The starting design was a 64-residue helical minibinder directed at a DUF4166 domain-containing protein from Agreia. All structures and binding effects described here were inferred by computation, and none was observed experimentally.

Target sequence: MSGARRSVYRVLLGDQADRLQPQLSDYVDGAVRGEAGIGRGVYEFAGPTRAWLAPLFALIVRANALFGERGENVGLTVVNVPHADGRGRVCLSSTRSFAFPGVTRAMEDTMLAGRDGLLHDFLGRRRFLEVSLRLGVSSEGWLRMRSVGTWLWLGRLRVPVPRIFSARVDLTERWDSTTASQKVEVTLTHPVLGRVFEYRGSFTYEPRGGPIDAVDTAAIDRRF

Starting binder sequence: SMKLAREFVKWFYKLLVAAADRDEDPERARKFKEKLQKVLDKNGDFTPEAFEELLKLMFEYVAQ

Predicted complex (target, then binder):
């Protein structure tokens, strides 16, 4: 009963979710199926950490996974859709928009609560890039995620990404009482190059942002 | 070494062919295989230049 429409976060965090800052509950619990959660605000920074990295990330911009643009004070919109996939598995699909001058970039993903206790985050329009994440709650009650592995999905093939071509993902979501807003920070750290990509921003979140069309899960239904 | 790098690029090429062979869209698979073969024909061997081209084709393929 209490878990009938559990969020991916609650399923994976279990009892740890009780230690989250209470102001995160709208984000973590989300809207019921058929409604979007909508966040709006500003990224203080978004993009590759150095300008010379931009061409590397531009290669994958068409896939809606990452981007080569970088900037400050970039418009933030996030749309979160809790749903089940075609096999009834607990999912959250999101689109994060980055409103740069002259172009808006998107990051699309579907998060799947894995039976292995990990969040399997499938990025891109075709969900081709998988990052498996371990979730936790900090002593301050912040939501934290850290990657434990990266894979490419080439059709039905799941291929581990060699470490030289991957980055460790660190994500934090927290409530800031001073600004009465939610703060997100994501960093990608390459084993040789150090921090290569990041976004950090502040936003307010509406968990009942209105109805939304059903999510196409065809890309992930046969995975695992 | 140069020998190991060549073997890695060859492995990557074979991986992309295997992905195309499993694609449910036969026209997409055919077009992708043609592009992969053209990279090989152009470069003559599994060189670093071939790898760069194969990587670009992979990202184009997964974006479709």
């Amino acid at each position: 009963m209490s878990g009938a429409r559990r969020s991916v976060y609650r399923v994976l965090l279990g009892d740890q979710a009780d230690r989250l800052q209470p102001q995160l509950s709208d984000y973590v619990d989300g809207a019921v199926r058929g409604e979007a959660g909508i966040g709006r605000g500003v990224y203080e920074f978004a993009g590759p950490t150095r300008a010379w990295l931009a061409p590397l990330f531009a290669l994958i911009v068409r896939a809606n996974a990452l981007f080569g643009e970088r900037g400050e004070n970039v418009g933030l919109t996030v749309v979160n859709v809790p749903h089940a996939d075609g096999r009834g598995r607990v999912c959250l699909s999101s689109t994060r928009s980055f409103a740069f001058p002259g172009v808006t970039r998107a990051m699309e993903d579907t998060m799947l609560a894995g039976r292995d206790g990990l969040l399997h985050d499938f990025l891109g329009r075709r969900r081709f890039l998988e990052v498996s994440l371990r979730l936790g709650v900090s002593s301050e009650g912040w939501l934290r995620m850290r990657s434990v592995g990266t894979w490419l999905w080439l059709g039905r093939l799941r291929v581990p990404v060699p470490r030289i071509f991957s980055a460790r993902v660190d994500l934090t979501e927290r409530w800031d009482s001073t600004t009465a807003s939610q703060k997100v920070e994501v960093t990608l750290t390459h084993p040789v190059l150090g921090r290569v990509f990041e976004y950090r921003g502040s936003f307010t979140y509406e968990p009942r942002g209105g109805p939304i069309d059903a999510v196409d899960t065809a890309a992930i239904d046969r995975r695992f | 070494s140069m020998k190991l790098a060549r073997e890695f690029v060859k492995w990557f090429y074979k991986l992309l062919v295997a992905a195309a062979d499993r694609d449910e869209d036969p026209e997409r698979a055919r077009k992708f295989k043609e592009k992969l073969q053209k990279v090989l024909d152009k470069n003559g061997d599994f060189t670093p230049e071939a790898f760069e081209e194969l990587l670009k084709l992979m990202f184009e393929y997964v974006a479709q």

The binder met the target mainly through its first and third helices. On helix 1, Phe8 lay against target Phe165, while Trp11, Leu15, Ala19 and Arg22 covered a strand surface formed by target Leu154, Leu157 and Val159. Helix 3 reached from target Leu59, Arg62 and Ala63 across to Phe128, Leu152 and Leu154. In a binder loop, Glu24 formed salt bridges with target Arg156 and Arg222. Each mutant was built on and compared with the baseline, meaning the best design up to that point.

## Arg22 to Ile and Gln64 to Glu

Binder Arg22 rested on target Leu157, and the terminal Gln64 made a backbone hydrogen bond to target Arg126. Replacing them with Ile and Glu left the ranking about the same, and neither mutation was kept. The mutant could not be placed reliably, so its contacts offered no explanation.

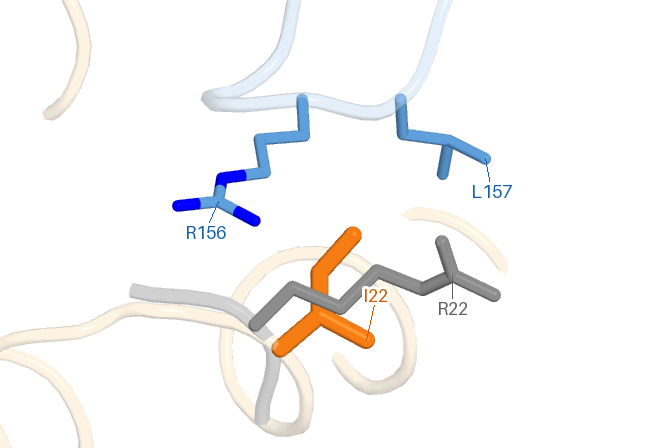
Arg22 to Ile near target Arg156 and Leu157, with the old side chain in gray, the new one in orange and target residues in blue. Dashes in these pictures mark polar contacts in a single prediction; only those that persist from model to model count as bonds in the text.

## Lys56 to Tyr

On binder helix 3, Lys56 leaned against target Leu59. The Tyr mutant was neither favored nor disfavored by the calculation, and the baseline stood. Its position on the target was uncertain, leaving open whether the ring reached the leucine.

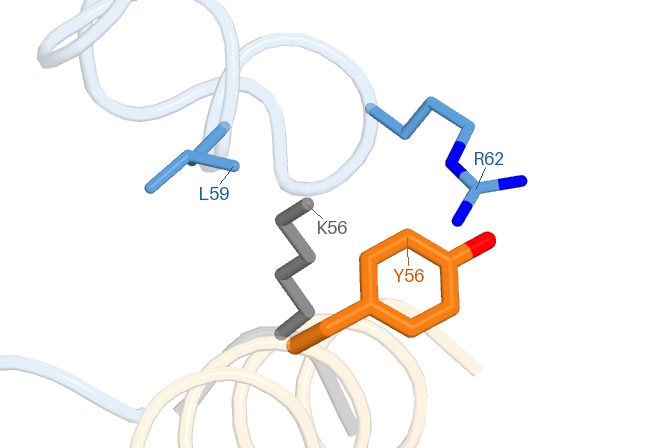
Lys56 to Tyr beside target Leu59 and Arg62.

## Leu15 to Phe and Arg22 to Gln

Both mutations fell on binder helix 1, where Leu15 touched target Leu154 and Val159 and Arg22 touched target Leu157. The double mutant ranked worse and was dropped. No dependable arrangement emerged. The larger Phe may have crowded the strand surface, but this mutant alone could not separate the two changes.

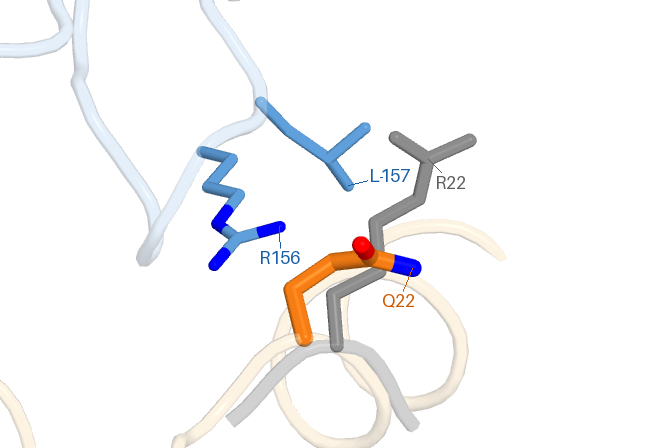
Arg22 to Gln near target Arg156 and Leu157, with the mutant laid onto the baseline pose.

## Arg22 to Gln

Binder Arg22, the neighbor of target Leu157, was next changed to Gln by itself. This mutant ranked about level with the baseline and was not adopted. Gln22 still touched Leu157 and added a hydrogen bond to the backbone of target Arg156, while binder Phe8 lost target Phe165 and binder Phe59 lost target Leu59. The neutral result pointed to Phe15 as the likely liability in the preceding pair.

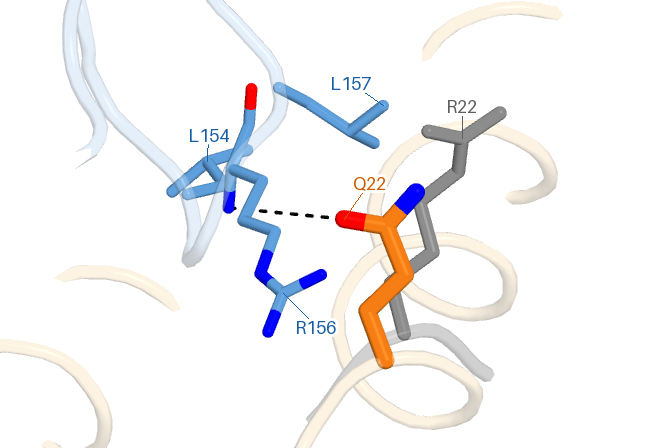
Arg22 to Gln with target Leu154, Arg156 and Leu157.

## Leu15 to Trp

Binder Leu15, seated on target Leu154 and Val159, was exchanged for the largest aromatic residue. The calculation disfavored the change, so Leu stayed. The complex was poorly defined, but an indole ring may have been too bulky for the space between helix and strands.

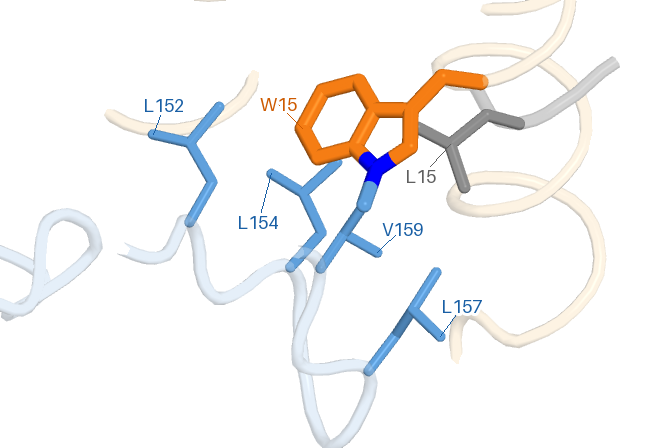
Leu15 to Trp among target Leu152, Leu154, Leu157 and Val159.

## Leu15 to Arg

The same binder leucine, facing target Leu154 and Val159, was replaced with Arg. The mutant ranked worse and was discarded. It had no reliable placement. A long, charged side chain probably suited this nonpolar patch poorly, and Phe, Trp and Arg were all larger than the Leu they replaced.

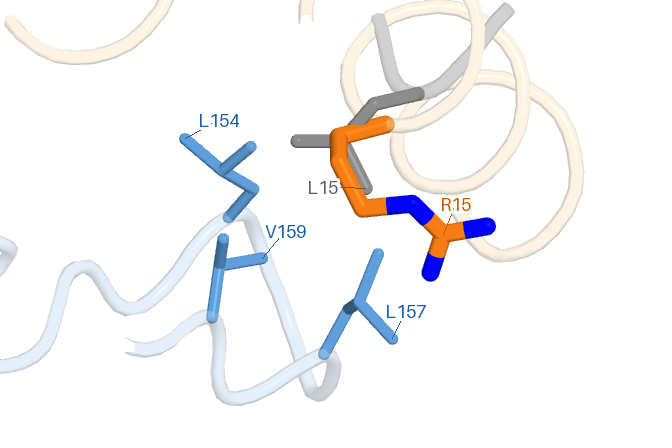
Leu15 to Arg with target Leu154, Leu157 and Val159.

## Phe51 to Asp

Phe51, on binder helix 3, had no consistent contact with the target. With Asp in its place, the design ranked far better and became the baseline.

Asp51 only grazed target Leu59 and Arg62, but the binder as a whole shifted. Its Leu4 and Glu7 now met target Phe165, and its Phe8 met target Leu59. Binder Ala19 left target Leu154, and binder Glu24 lost its salt bridges to target Arg156 and Arg222. Removing a bulky ring and placing an acid near Arg62 may have allowed a better overall seating, since the new side chain's own contacts seemed too slight to explain the gain.

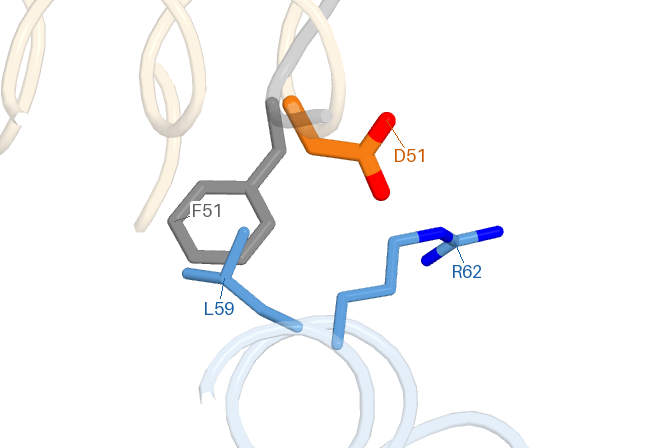
Phe51 to Asp near target Leu59 and Arg62, with the old binder laid onto the new pose.

## Phe59 to Gln

In the shifted baseline, Phe59 on binder helix 3 nestled against target Ala63, Arg126 and Phe128. Gln at this position was strongly disfavored, and Phe was retained. No trustworthy complex was obtained. A polar amide presumably could not replace the broad nonpolar face of the ring.

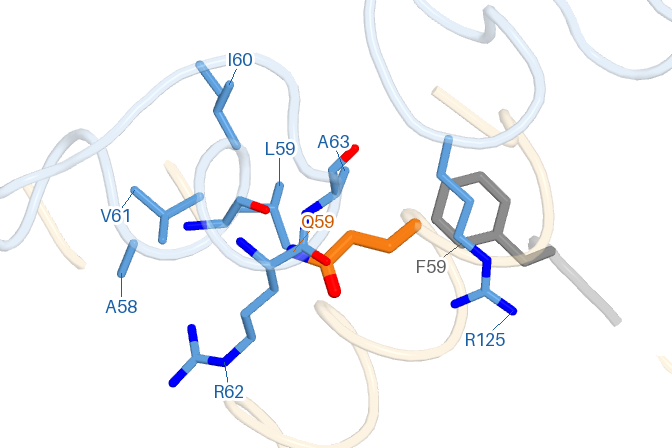
Phe59 to Gln, laid onto the baseline pose, with target Ala58 through Ala63 and Arg125.

## Glu52 to Asn

Glu52 on binder helix 3 lay along target Arg62 and formed a salt bridge with it. The Asn mutant ranked far worse and was set aside. Its placement was unresolved, but a shorter, neutral side chain would be expected to give up both the reach and the charge needed for that pairing.

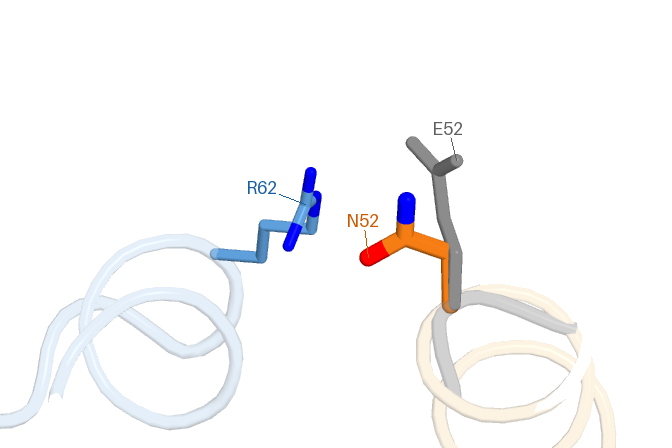
Glu52 to Asn beside target Arg62, with the mutant laid onto the baseline pose.

## Val62 to Ala

Near the end of binder helix 3, Val62 touched target Leu154 and Gly155. Trimming it to Ala gave a design that ranked worse, leaving the baseline unchanged. Ala62 made no lasting contact, which suggested that a methyl group was too short to reach the target.

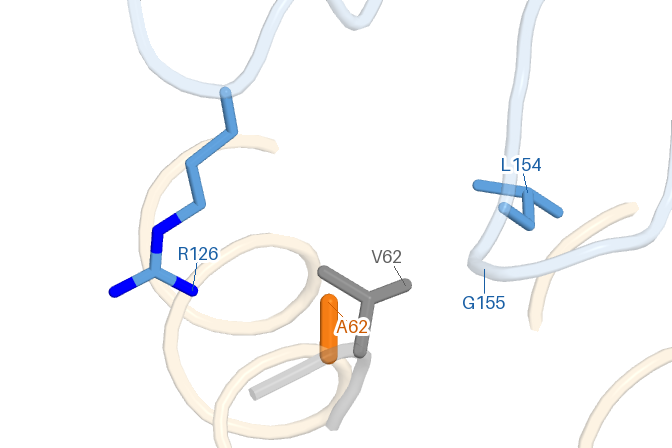
Val62 to Ala with target Arg126, Leu154 and Gly155.

## Glu52 to Leu

Binder Glu52, the salt-bridge partner of target Arg62, was changed to nonpolar Leu. The calculation strongly disfavored this mutant, and it was not kept.

Leu52 found no steady partner, and the binder moved. The contacts gained with Asp51 disappeared, while binder Ala19 returned to target Leu154 and binder Glu24 to target Arg156 and Arg222. Together with the Asn result, this suggested that an acid paired with Arg62 helped hold the shifted seating.

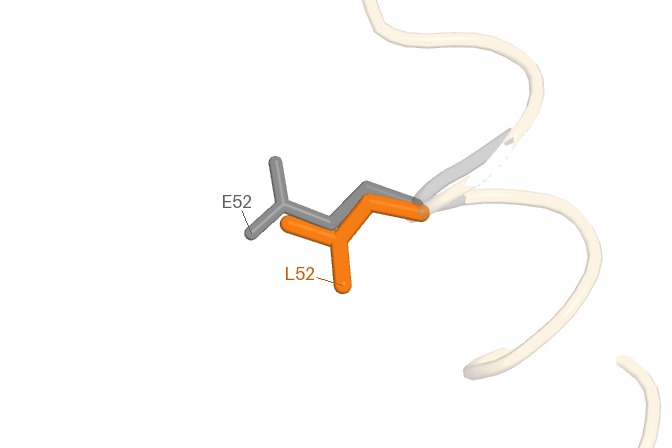
Glu52 to Leu, with the old binder laid onto the new pose.

## Lys56 to Asp

Binder Lys56 no longer had a regular target contact in this baseline, and Asp reversed its charge. The mutant ranked better, so Asp56 was carried forward with Asp51.

Asp56 formed a salt bridge with target Arg62, while the one from binder Glu52 was lost, and binder Asp51 settled against target Leu59. Because one bridge replaced another, the benefit may have come from exchanging a positive charge for a negative one near the arginine.

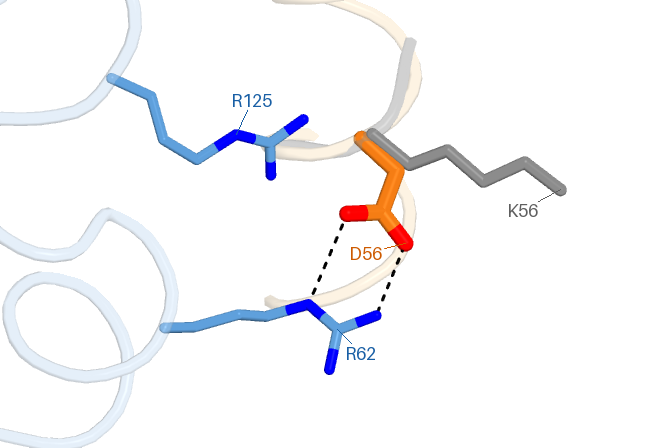
Lys56 to Asp with target Arg62 and Arg125.

## Phe59 to Lys

Binder Phe59, now against target Ala63, Arg125 and Phe128, was replaced with Lys. This design ranked far worse and was rejected. It could not be positioned with confidence. As with Gln, loss of the ring was the likely cost, perhaps compounded by a positive charge beside the target's arginines.

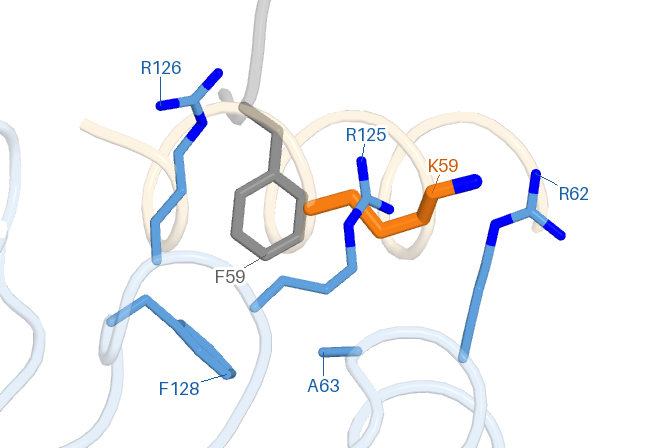
Phe59 to Lys, laid onto the baseline pose, with target Arg62, Ala63, Arg125, Arg126 and Phe128.

## Glu7 to Leu and Trp11 to Val

On binder helix 1, Glu7 touched target Phe165, and Trp11 spread across target Leu152, Val161, Pro162 and Phe165. Changing them to Leu and Val was heavily disfavored, and both original residues stayed. No clear binding arrangement was predicted. Loss of the wide indole surface was a plausible cause, although neither mutation was tested alone.

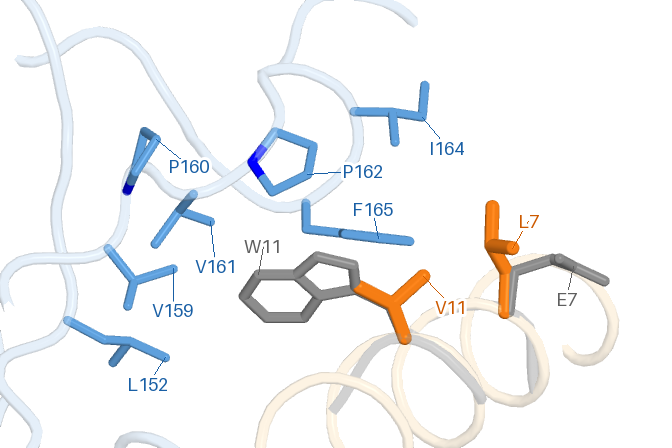
Glu7 to Leu and Trp11 to Val, laid onto the baseline pose, with target residues including Leu152, Val161, Pro162 and Phe165.

## Leu15 to Val and Val62 to Ile

Binder Leu15 contacted target Leu154 and Val159, and binder Val62 also touched Leu154. Shortening the first to Val while lengthening the second to Ile was favored by the calculation, and both mutations entered the baseline.

Val15 kept only Val159, Ile62 reached target Arg126 as well as Leu154, and binder Ala19 regained Leu154. A smaller residue at 15 may have let helix 1 sit closer while Ile filled more space, but their contributions were not separated.

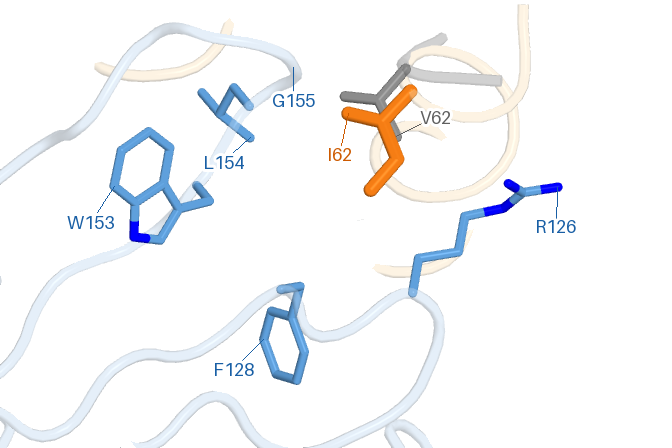
Val62 to Ile with target Arg126, Phe128, Trp153, Leu154 and Gly155.

## The resulting design and the target's preferences

The best design carried Leu15 to Val, Phe51 to Asp, Lys56 to Asp and Val62 to Ile. It ranked far better than the start, and its interface was predicted with confidence.

Final binder sequence: SMKLAREFVKWFYKVLVAAADRDEDPERARKFKEKLQKVLDKNGDFTPEADEELLDLMFEYIAQ

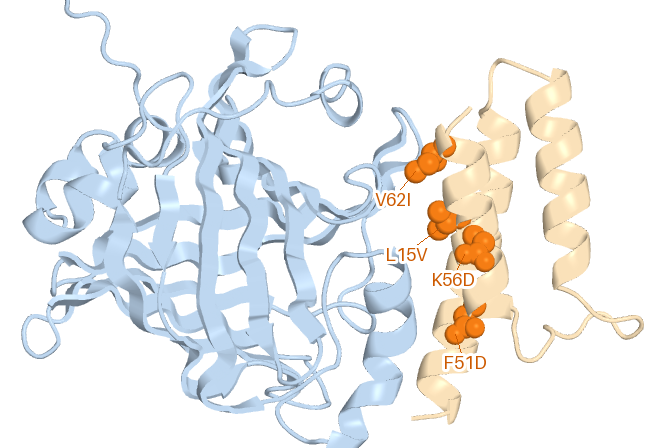
The final complex, with the target in pale blue, the binder in pale orange and side chains that differ from the start as orange spheres.

The predictions favored a broad nonpolar face on the binder. Its Leu4, Phe8 and Trp11, with Glu7, gathered around target Phe165, while its Phe12, Val15, Leu16, Ala19 and Met58 covered the strand surface at target Leu152, Leu154 and Val159. The preferred binder residues were an aromatic Phe at 59, against target Ala63, Arg125 and Phe128, a modest aliphatic side chain at 15, and a branched one larger than Ala at 62.

Beside that face, the predictions favored acids around target Arg62. Binder Glu52 and Asp56 both formed salt bridges with it in the final model, and Asp in place of Phe at nearby position 51 gave the largest improvement. Binder position 22 tolerated Gln without benefit. The changes to avoid, by these calculations, were bulky or positively charged residues at 15, polar replacements for Phe59, neutral replacements for Glu52, truncation at 62, and the combined replacement of Glu7 and Trp11 with Leu and Val.